Substitutions in a minibinder against ComFB

The target is late competence development protein ComFB from Eubacteriales, or possibly one domain of it.

Target sequence: MLINMMEHYVDERLSELLKDYNCCKCEVCLEDMKAFSLNRLPPKYVSTVNGQVFTRIKQELESQPSVDLDVAVIQAIQHISAKPRHD

Starting binder sequence: NFFKFIANAIKTTKDKKEKRRLIRMLKGKIRRLKRIVRLLKRIIKNTKDKDEKKKFQALLDEAEKQLAEGERILKEVEKLQ

This is the structural model for those sequences.
Amino acid sequence: MLINMMEHYVDERLSELLKDYNCCKCEVCLEDMKAFSLNRLPPKYVSTVNGQVFTRIKQELESQPSVDLDVAVIQAIQHISAKPRHD
Amino acid sequence: NFFKFIANAIKTTKDKKEKRRLIRMLKGKIRRLKRIVRLLKRIIKNTKDKDEKKKFQALLDEAEKQLAEGERILKEVEKLQ
Repeated sequence: MLINMMEHYVDERLSELLKDYNCCKCEVCLEDMKAFSLNRLPPKYVSTVNGQVFTRIKQELESQPSVDLDVAVIQAIQHISAKPRHD
Repeated sequence: NFFKFIANAIKTTKDKKEKRRLIRMLKGKIRRLKRIVRLLKRIIKNTKDKDEKKKFQALLDEAEKQLAEGERILKEVEKLQ
């Protein structure tokens, strides 16, 4: 099955980082943060379980991809929390 | 290098709230590295192919190096409190 591992990384990092932000965490805001993040990150498509495992390890160990993820997610939290599109 | 960046940011930040956030990010990276180390050890144990085992061992060596650096930095920055 073909999956984009970056969606999983963004979900995971949002969950971890949002603990430090006092902002709306509703489904609409979370989806907006995820979309904002994903549009600023390269996709990581994999089609095998071994591909998923290897890609996850490399994502965590490589300096630039790890930093890029954190920056994109932090920027998403800051951007969406400043102007939530719901009530 | 994430650890070099985060260590410098923690040491130069005056805001207590931001410093605590940065320390939590450092702890989070350490936690994720510990999970990677456990995963790699399991993969290596269950891998029979010599070339594949060597490939994953190289990744484990890198992960353990980063984990040791992260833990050293965490001890250093927590002494500054």

All structures and binding outcomes described here are computed predictions, with no experimental measurement behind them.

1. As a result of changing the binder's Arg31 to Glu and Leu40 to Arg, predicted affinity falls steeply, and the starting design remains the incumbent, the best so far. Arg31 has no stable contact with the target, whereas Leu40 rests on the target's Ile57. The mutant cannot be placed reliably. A charge beside that hydrophobic side chain is a plausible cause, although the two substitutions are not separated.

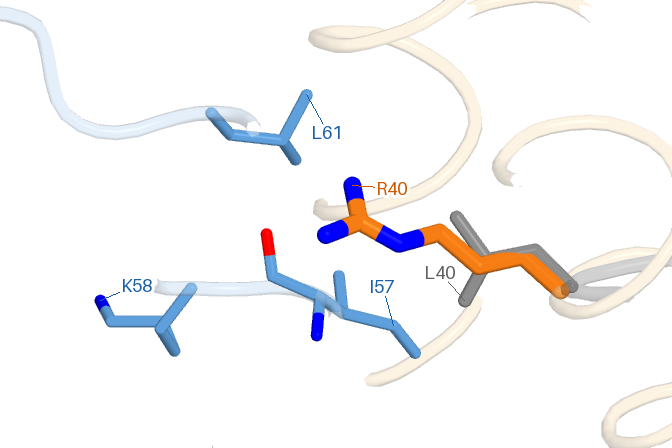
Leu40 to Arg, overlaid on the earlier pose near target Ile57, Lys58 and Leu61, with the old side chain gray, the new one orange and target residues blue. Each close-up shows one of several predicted models, with close polar atoms joined by dashes; the description keeps to bonds found in a majority of the models.

2. The mutant carrying Met25 to Ala and Lys29 to Arg is predicted to bind far worse and is dropped. In the incumbent, Met25 lies against target Leu17 and Ile74, while Lys29 forms a salt bridge with target Glu60 and hydrogen bonds to its backbone and to Ser66. No dependable pose emerges. Alanine gives up hydrophobic surface and arginine alters the geometry of the charge, so either could be responsible.

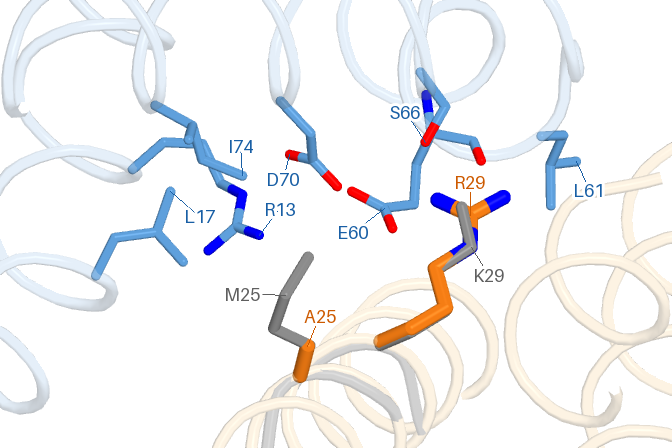
Met25 to Ala and Lys29 to Arg, overlaid on the earlier pose near target Leu17, Glu60, Ser66 and Ile74.

3. Changing the binder's Gln66 to Ile is predicted to impair binding severely, and the incumbent stands. Gln66 both touches target Leu61 and hydrogen bonds to its backbone. An isoleucine side chain cannot make that bond, which may be why the mutant's position on the target becomes uncertain.

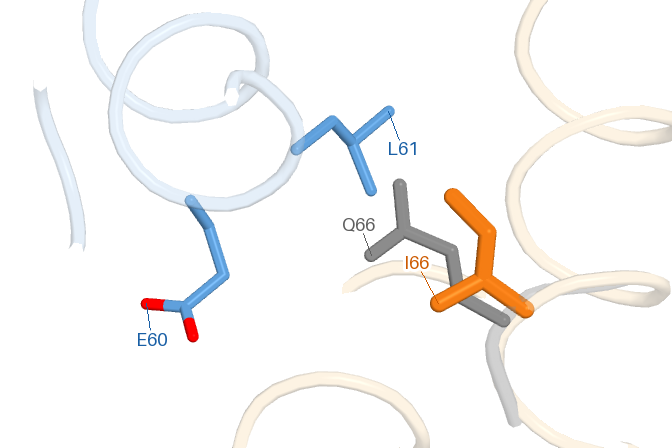
Gln66 to Ile, overlaid on the earlier pose beside target Glu60 and Leu61.

4. With Gly28 changed to Leu, predicted affinity increases, and this mutant becomes the incumbent. Glycine, in the binder's second helix, makes no lasting contact, but leucine reaches target Glu16. The binder's Arg24 also gains a hydrogen bond to the Glu16 backbone and meets target Lys19, despite their like charges. The gain may reflect both the added packing and leucine's greater preference for a helix.

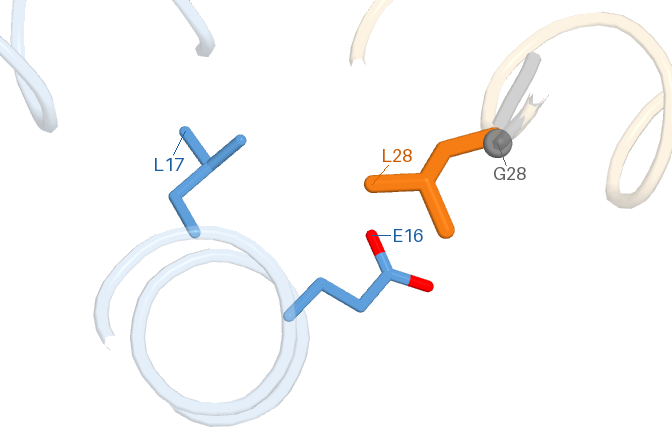
Gly28 to Leu, with target Glu16 and Leu17.

5. The Lys55 to Gln mutant is expected to bind much more weakly and is discarded. Lys55, in the binder's third helix, leans on target Phe54, and with glutamine the complex is no longer modelled with confidence. Lysine's long aliphatic stem may suit the aromatic ring better, but this contact hardly explains so large a loss.

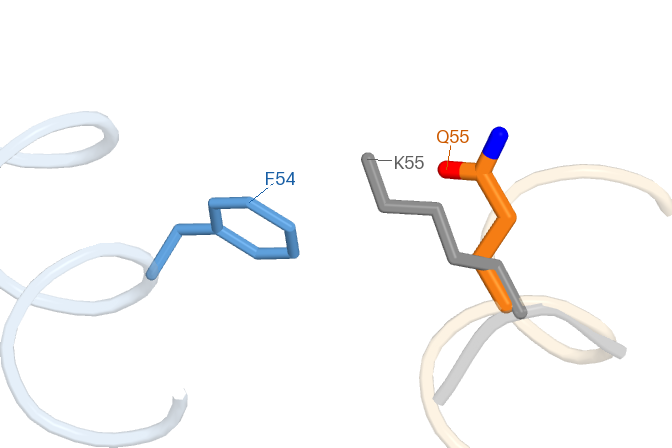
Lys55 to Gln, overlaid on the earlier pose beside target Phe54.

6. Arg32 to Lys together with Leu39 to Glu brings a large predicted impairment, leaving the incumbent unchanged. The binder's Arg32 forms salt bridges with target Glu16 and Glu60, although it sits near target Arg13, and Leu39 covers target Ile57. The mutant has no trustworthy pose. Lysine may span the glutamates less well than a guanidinium group, or the new carboxylate may be unwelcome against Ile57.

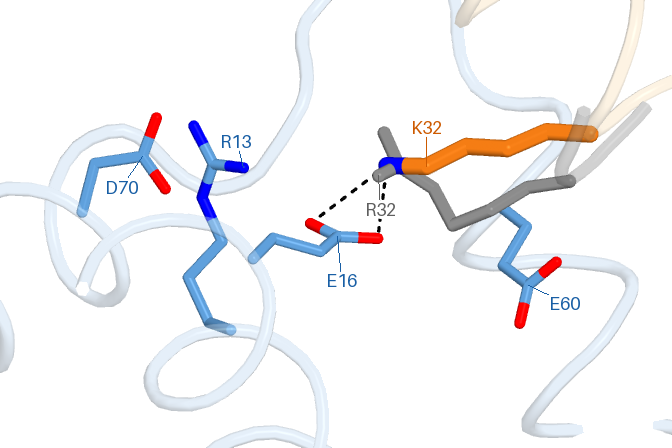
Arg32 to Lys, with target Arg13, Glu16, Glu60 and Asp70.

7. When the binder's Ala63 becomes Met, predicted affinity decreases sharply, and the substitution is not kept. Methionine contacts target Leu61, as alanine does. The binder's Glu62 now touches Leu61 too, and its Phe2 gains a backbone hydrogen bond to target Ser63. However, Ile36 and Leu39 lose target Ile57, and Lys55 loses target Phe54. The larger side chain appears to prise the binder away from this hydrophobic patch.

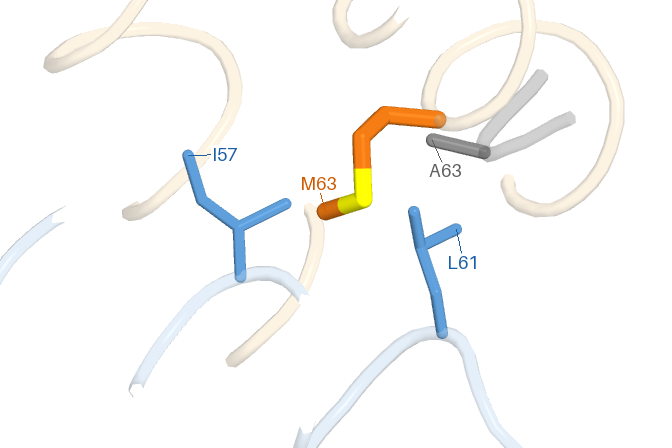
Ala63 to Met, with target Ile57 and Leu61.

8. The mutant combining Leu59 to Met and Ala63 to Glu is predicted to be a far poorer binder and is set aside. Leu59 ordinarily lies across target Phe54, Ile57 and Leu61, with Ala63 also against Leu61. No convincing complex is obtained. Crowding at position 63 would agree with the previous mutant, here with a charge added, but a contribution from Met59 cannot be excluded.

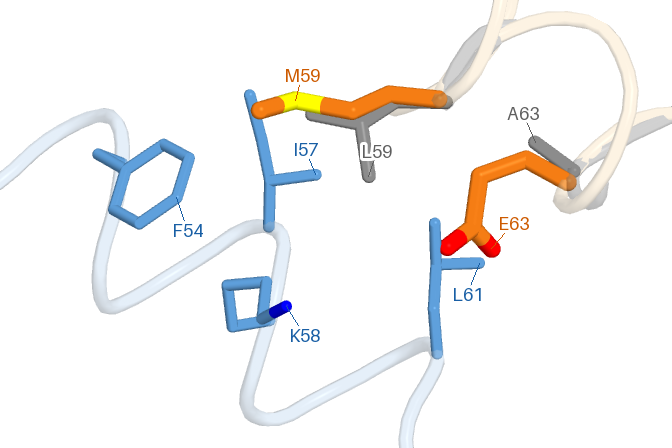
Leu59 to Met and Ala63 to Glu, overlaid on the earlier pose near target Phe54, Ile57, Lys58 and Leu61.

9. Ala63 to Gly is predicted to improve binding, and it joins Leu28 in the incumbent. Glycine only grazes target Leu61, and the binder's Lys55 and Leu59 both lose contact with target Phe54, so the contacts do not account for the gain. Taken with the methionine and glutamate mutants, the result suggests that space at position 63 is tight.

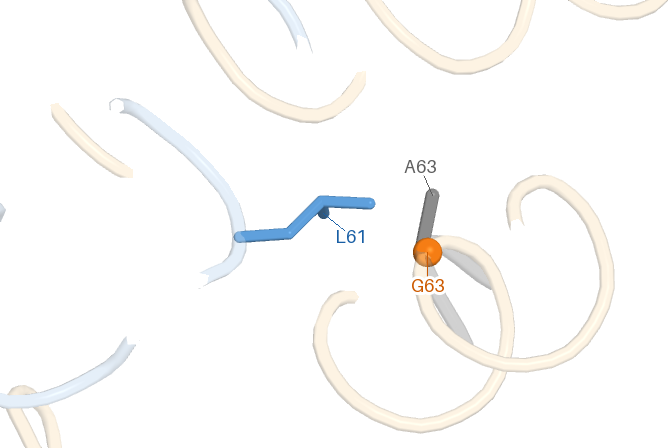
Ala63 to Gly, beside target Leu61.

10. As a result of Asn1 to Ser and Leu59 to Phe, predicted affinity rises, and both are carried forward. Ser1 preserves the backbone hydrogen bond to target Ser63. Leu59 now reaches only target Leu61, whereas phenylalanine extends over Phe54, Ile57, Lys58 and Leu61. The binder's Phe2 also settles against target Asp70. The broad ring on a largely hydrophobic surface is the likelier source of the gain, though neither substitution is tested alone.

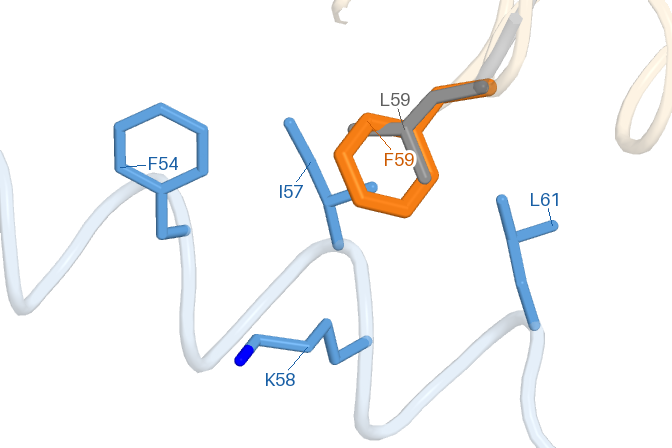
Leu59 to Phe, with target Phe54, Ile57, Lys58 and Leu61.

11. The Ile36 to Asp mutant is expected to bind far less well and is rejected. The binder's Ile36 sits against target Ile57 and Glu60, and with aspartate no reliable pose is found. Aspartate removes hydrophobic bulk and brings a negative charge close to Glu60, and both effects are likely to be costly.

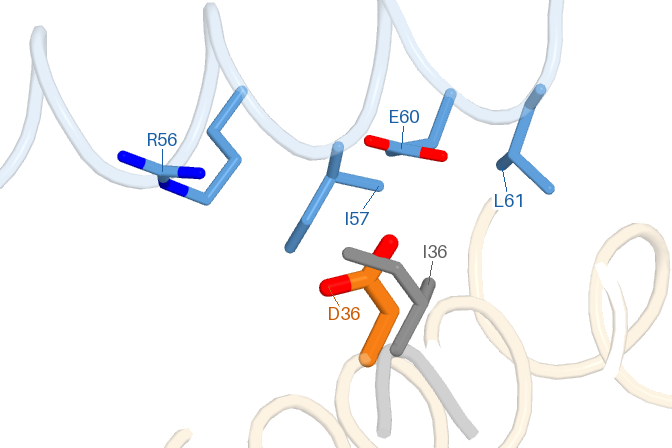
Ile36 to Asp, with target Arg56, Ile57, Glu60 and Leu61.

12. Thr47 to Ser with Phe56 to Tyr makes little difference to modelled binding, so the incumbent is retained. Position 47 lies in a binder loop and has no persistent target contact with either residue. Tyr56 keeps the phenylalanine's contact with target Phe54 and adds Ile57, while the binder's Ile36 reaches target Leu61. These additions bring no evident benefit.

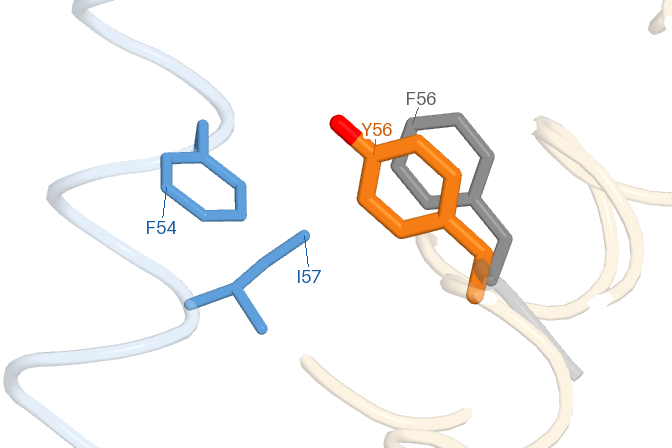
Phe56 to Tyr in the double mutant, with target Phe54 and Ile57.

13. With Phe56 to Tyr alone, predicted affinity holds, and the incumbent again stays. Here the tyrosine merely brushes target Phe54 and Ile57, where phenylalanine rests on Phe54. The two mutants together suggest that the extra hydroxyl is tolerated and that Thr47 to Ser is roughly neutral.

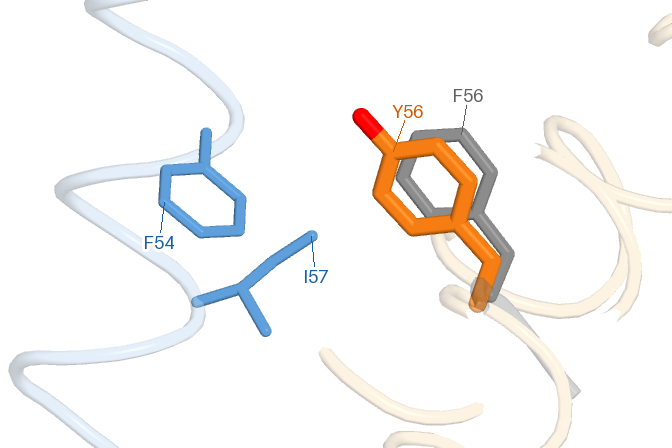
Phe56 to Tyr alone, with target Phe54 and Ile57.

14. The Leu33 to Glu mutant is predicted to bind much worse and is dropped. Both residues make only marginal contact with target Glu60 and Leu61. Although the binder's Ile36 gains Leu61, its N-terminal end loosens: Ser1 loses its bond to target Ser63, Phe2 leaves Asp70, and Phe5 leaves Val71. Such distant losses suggest that Leu33 helps hold the binder's helices in place.

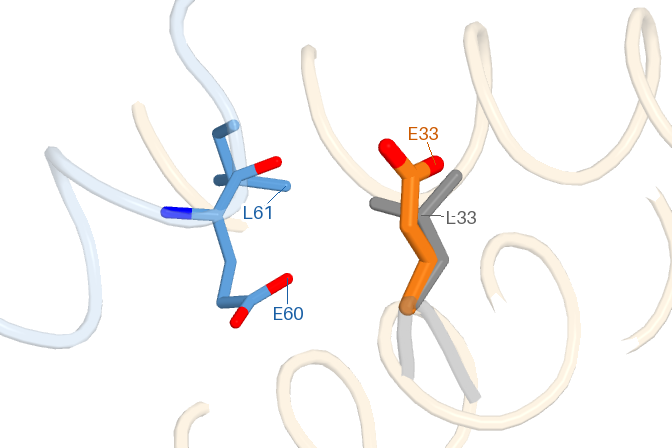
Leu33 to Glu, with target Glu60 and Leu61.

15. Met25 to Ile with Ile36 to Met is expected to leave binding about level, and neither is adopted. Position 25 exchanges its current partners, target Asp70 and Ile74, for Leu17. Met36 keeps target Ile57 and Glu60 and adds Leu61. Elsewhere, the binder's Phe56 gains Ile57 and its Glu62 gains Leu61, while Leu39 loses Ile57. Both sites seem to accept another aliphatic residue, although opposing effects could be cancelling.

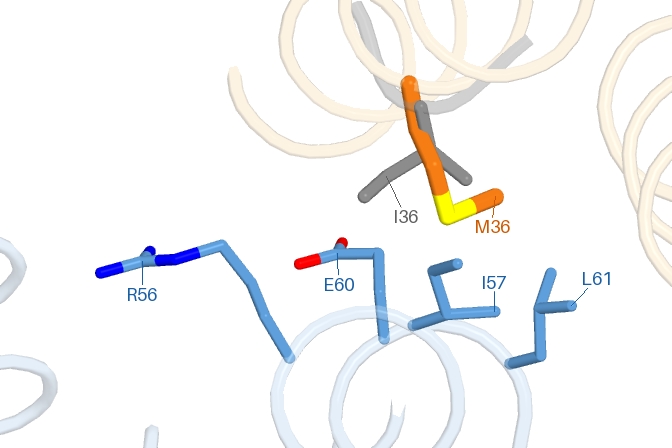
Ile36 to Met, with target Arg56, Ile57, Glu60 and Leu61.

16. When Leu33 becomes Lys, predicted affinity drops markedly, and the incumbent is kept. Lysine turns a glancing contact into a hydrogen bond with the backbone of target Glu60. The binder's Lys29 and Arg32 gain salt bridges to target Asp70, and Ile36 gains Leu61. Yet Ser1 and Phe2 lose their bonds to target Ser63, and Phe2 leaves Ser66. Since either charge at position 33 disturbs the N-terminal contacts, the loss of leucine's hydrophobic support is a better explanation than repulsion.

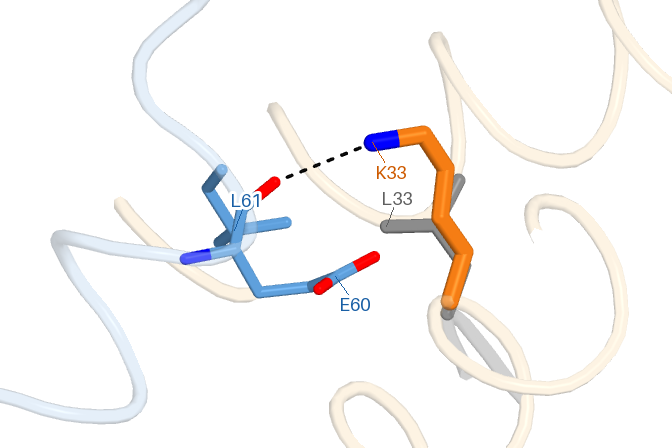
Leu33 to Lys, with target Glu60 and Leu61.

17. The mutant bearing Phe5 to Glu and Ile36 to Tyr is expected to bind far worse and is not retained. Phe5, in the binder's first helix, covers target Val67 and Val71, whereas glutamate scarcely reaches Val67. Tyr36 hydrogen bonds to target Arg56 and keeps Glu60, but gives up Ile57. Ser1 also loses target Ser63, and Phe2 loses Ser66 and Asp70. Each substitution sacrifices hydrophobic packing, so either may contribute.

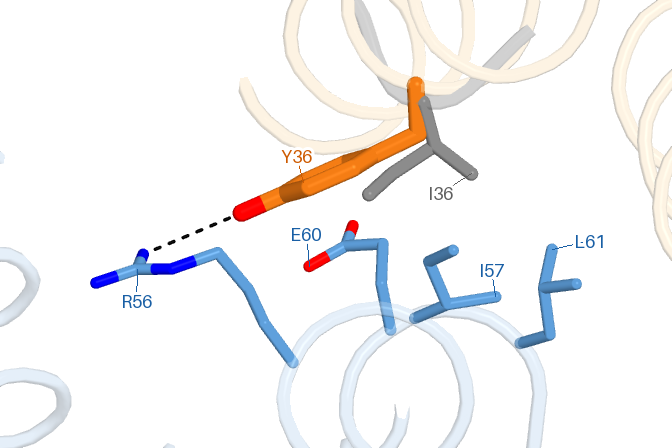
Ile36 to Tyr, with target Arg56, Ile57, Glu60 and Leu61.

The best design overall is the tenth mutant, which carries Asn1 to Ser, Gly28 to Leu, Leu59 to Phe and Ala63 to Gly. It is predicted to bind far better than the starting design, with a confidently modelled interface.

Final binder sequence: SFFKFIANAIKTTKDKKEKRRLIRMLKLKIRRLKRIVRLLKRIIKNTKDKDEKKKFQAFLDEGEKQLAEGERILKEVEKLQ

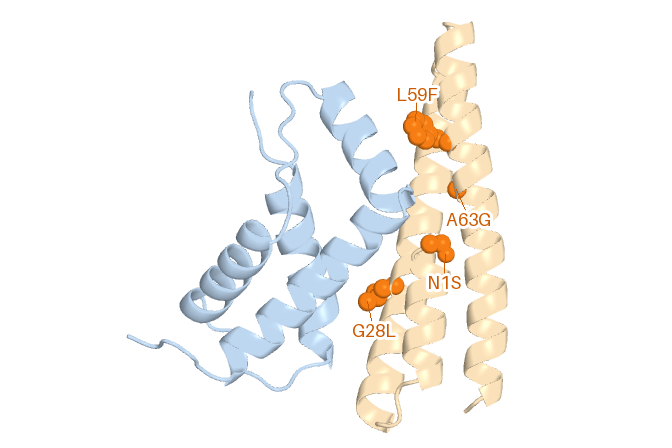
The whole final complex, with the target pale blue, the binder pale orange and the side chains that differ from the start shown as orange spheres.

The predictions favor hydrophobic cover for the target's Phe54, Ile57 and Leu61, supplied by aliphatic residues at binder positions 36, 39 and 40 and aromatic rings at 56 and 59. Beside Leu61, they favor glycine at binder position 63 and a glutamine at 66 that can bond to the target backbone. A further nonpolar surface, target Val67, Val71 and Ile74, is met by the binder's Phe2, Phe5 and Met25, with the N-terminal backbone bonded to target Ser63.

The target's acidic Glu16, Asp20 and Glu60 are matched in the models by the binder's basic Arg24, Lys29, Arg32 and Arg35, with Leu28 adding packing against Glu16. The predictions also favor keeping the binder's Leu33 and Lys55, although direct contacts explain neither well. They argue against charges facing target Ile57, a charge at binder position 33, bulk at binder position 63, and new polar bonds made at the expense of hydrophobic packing or the N-terminal contacts.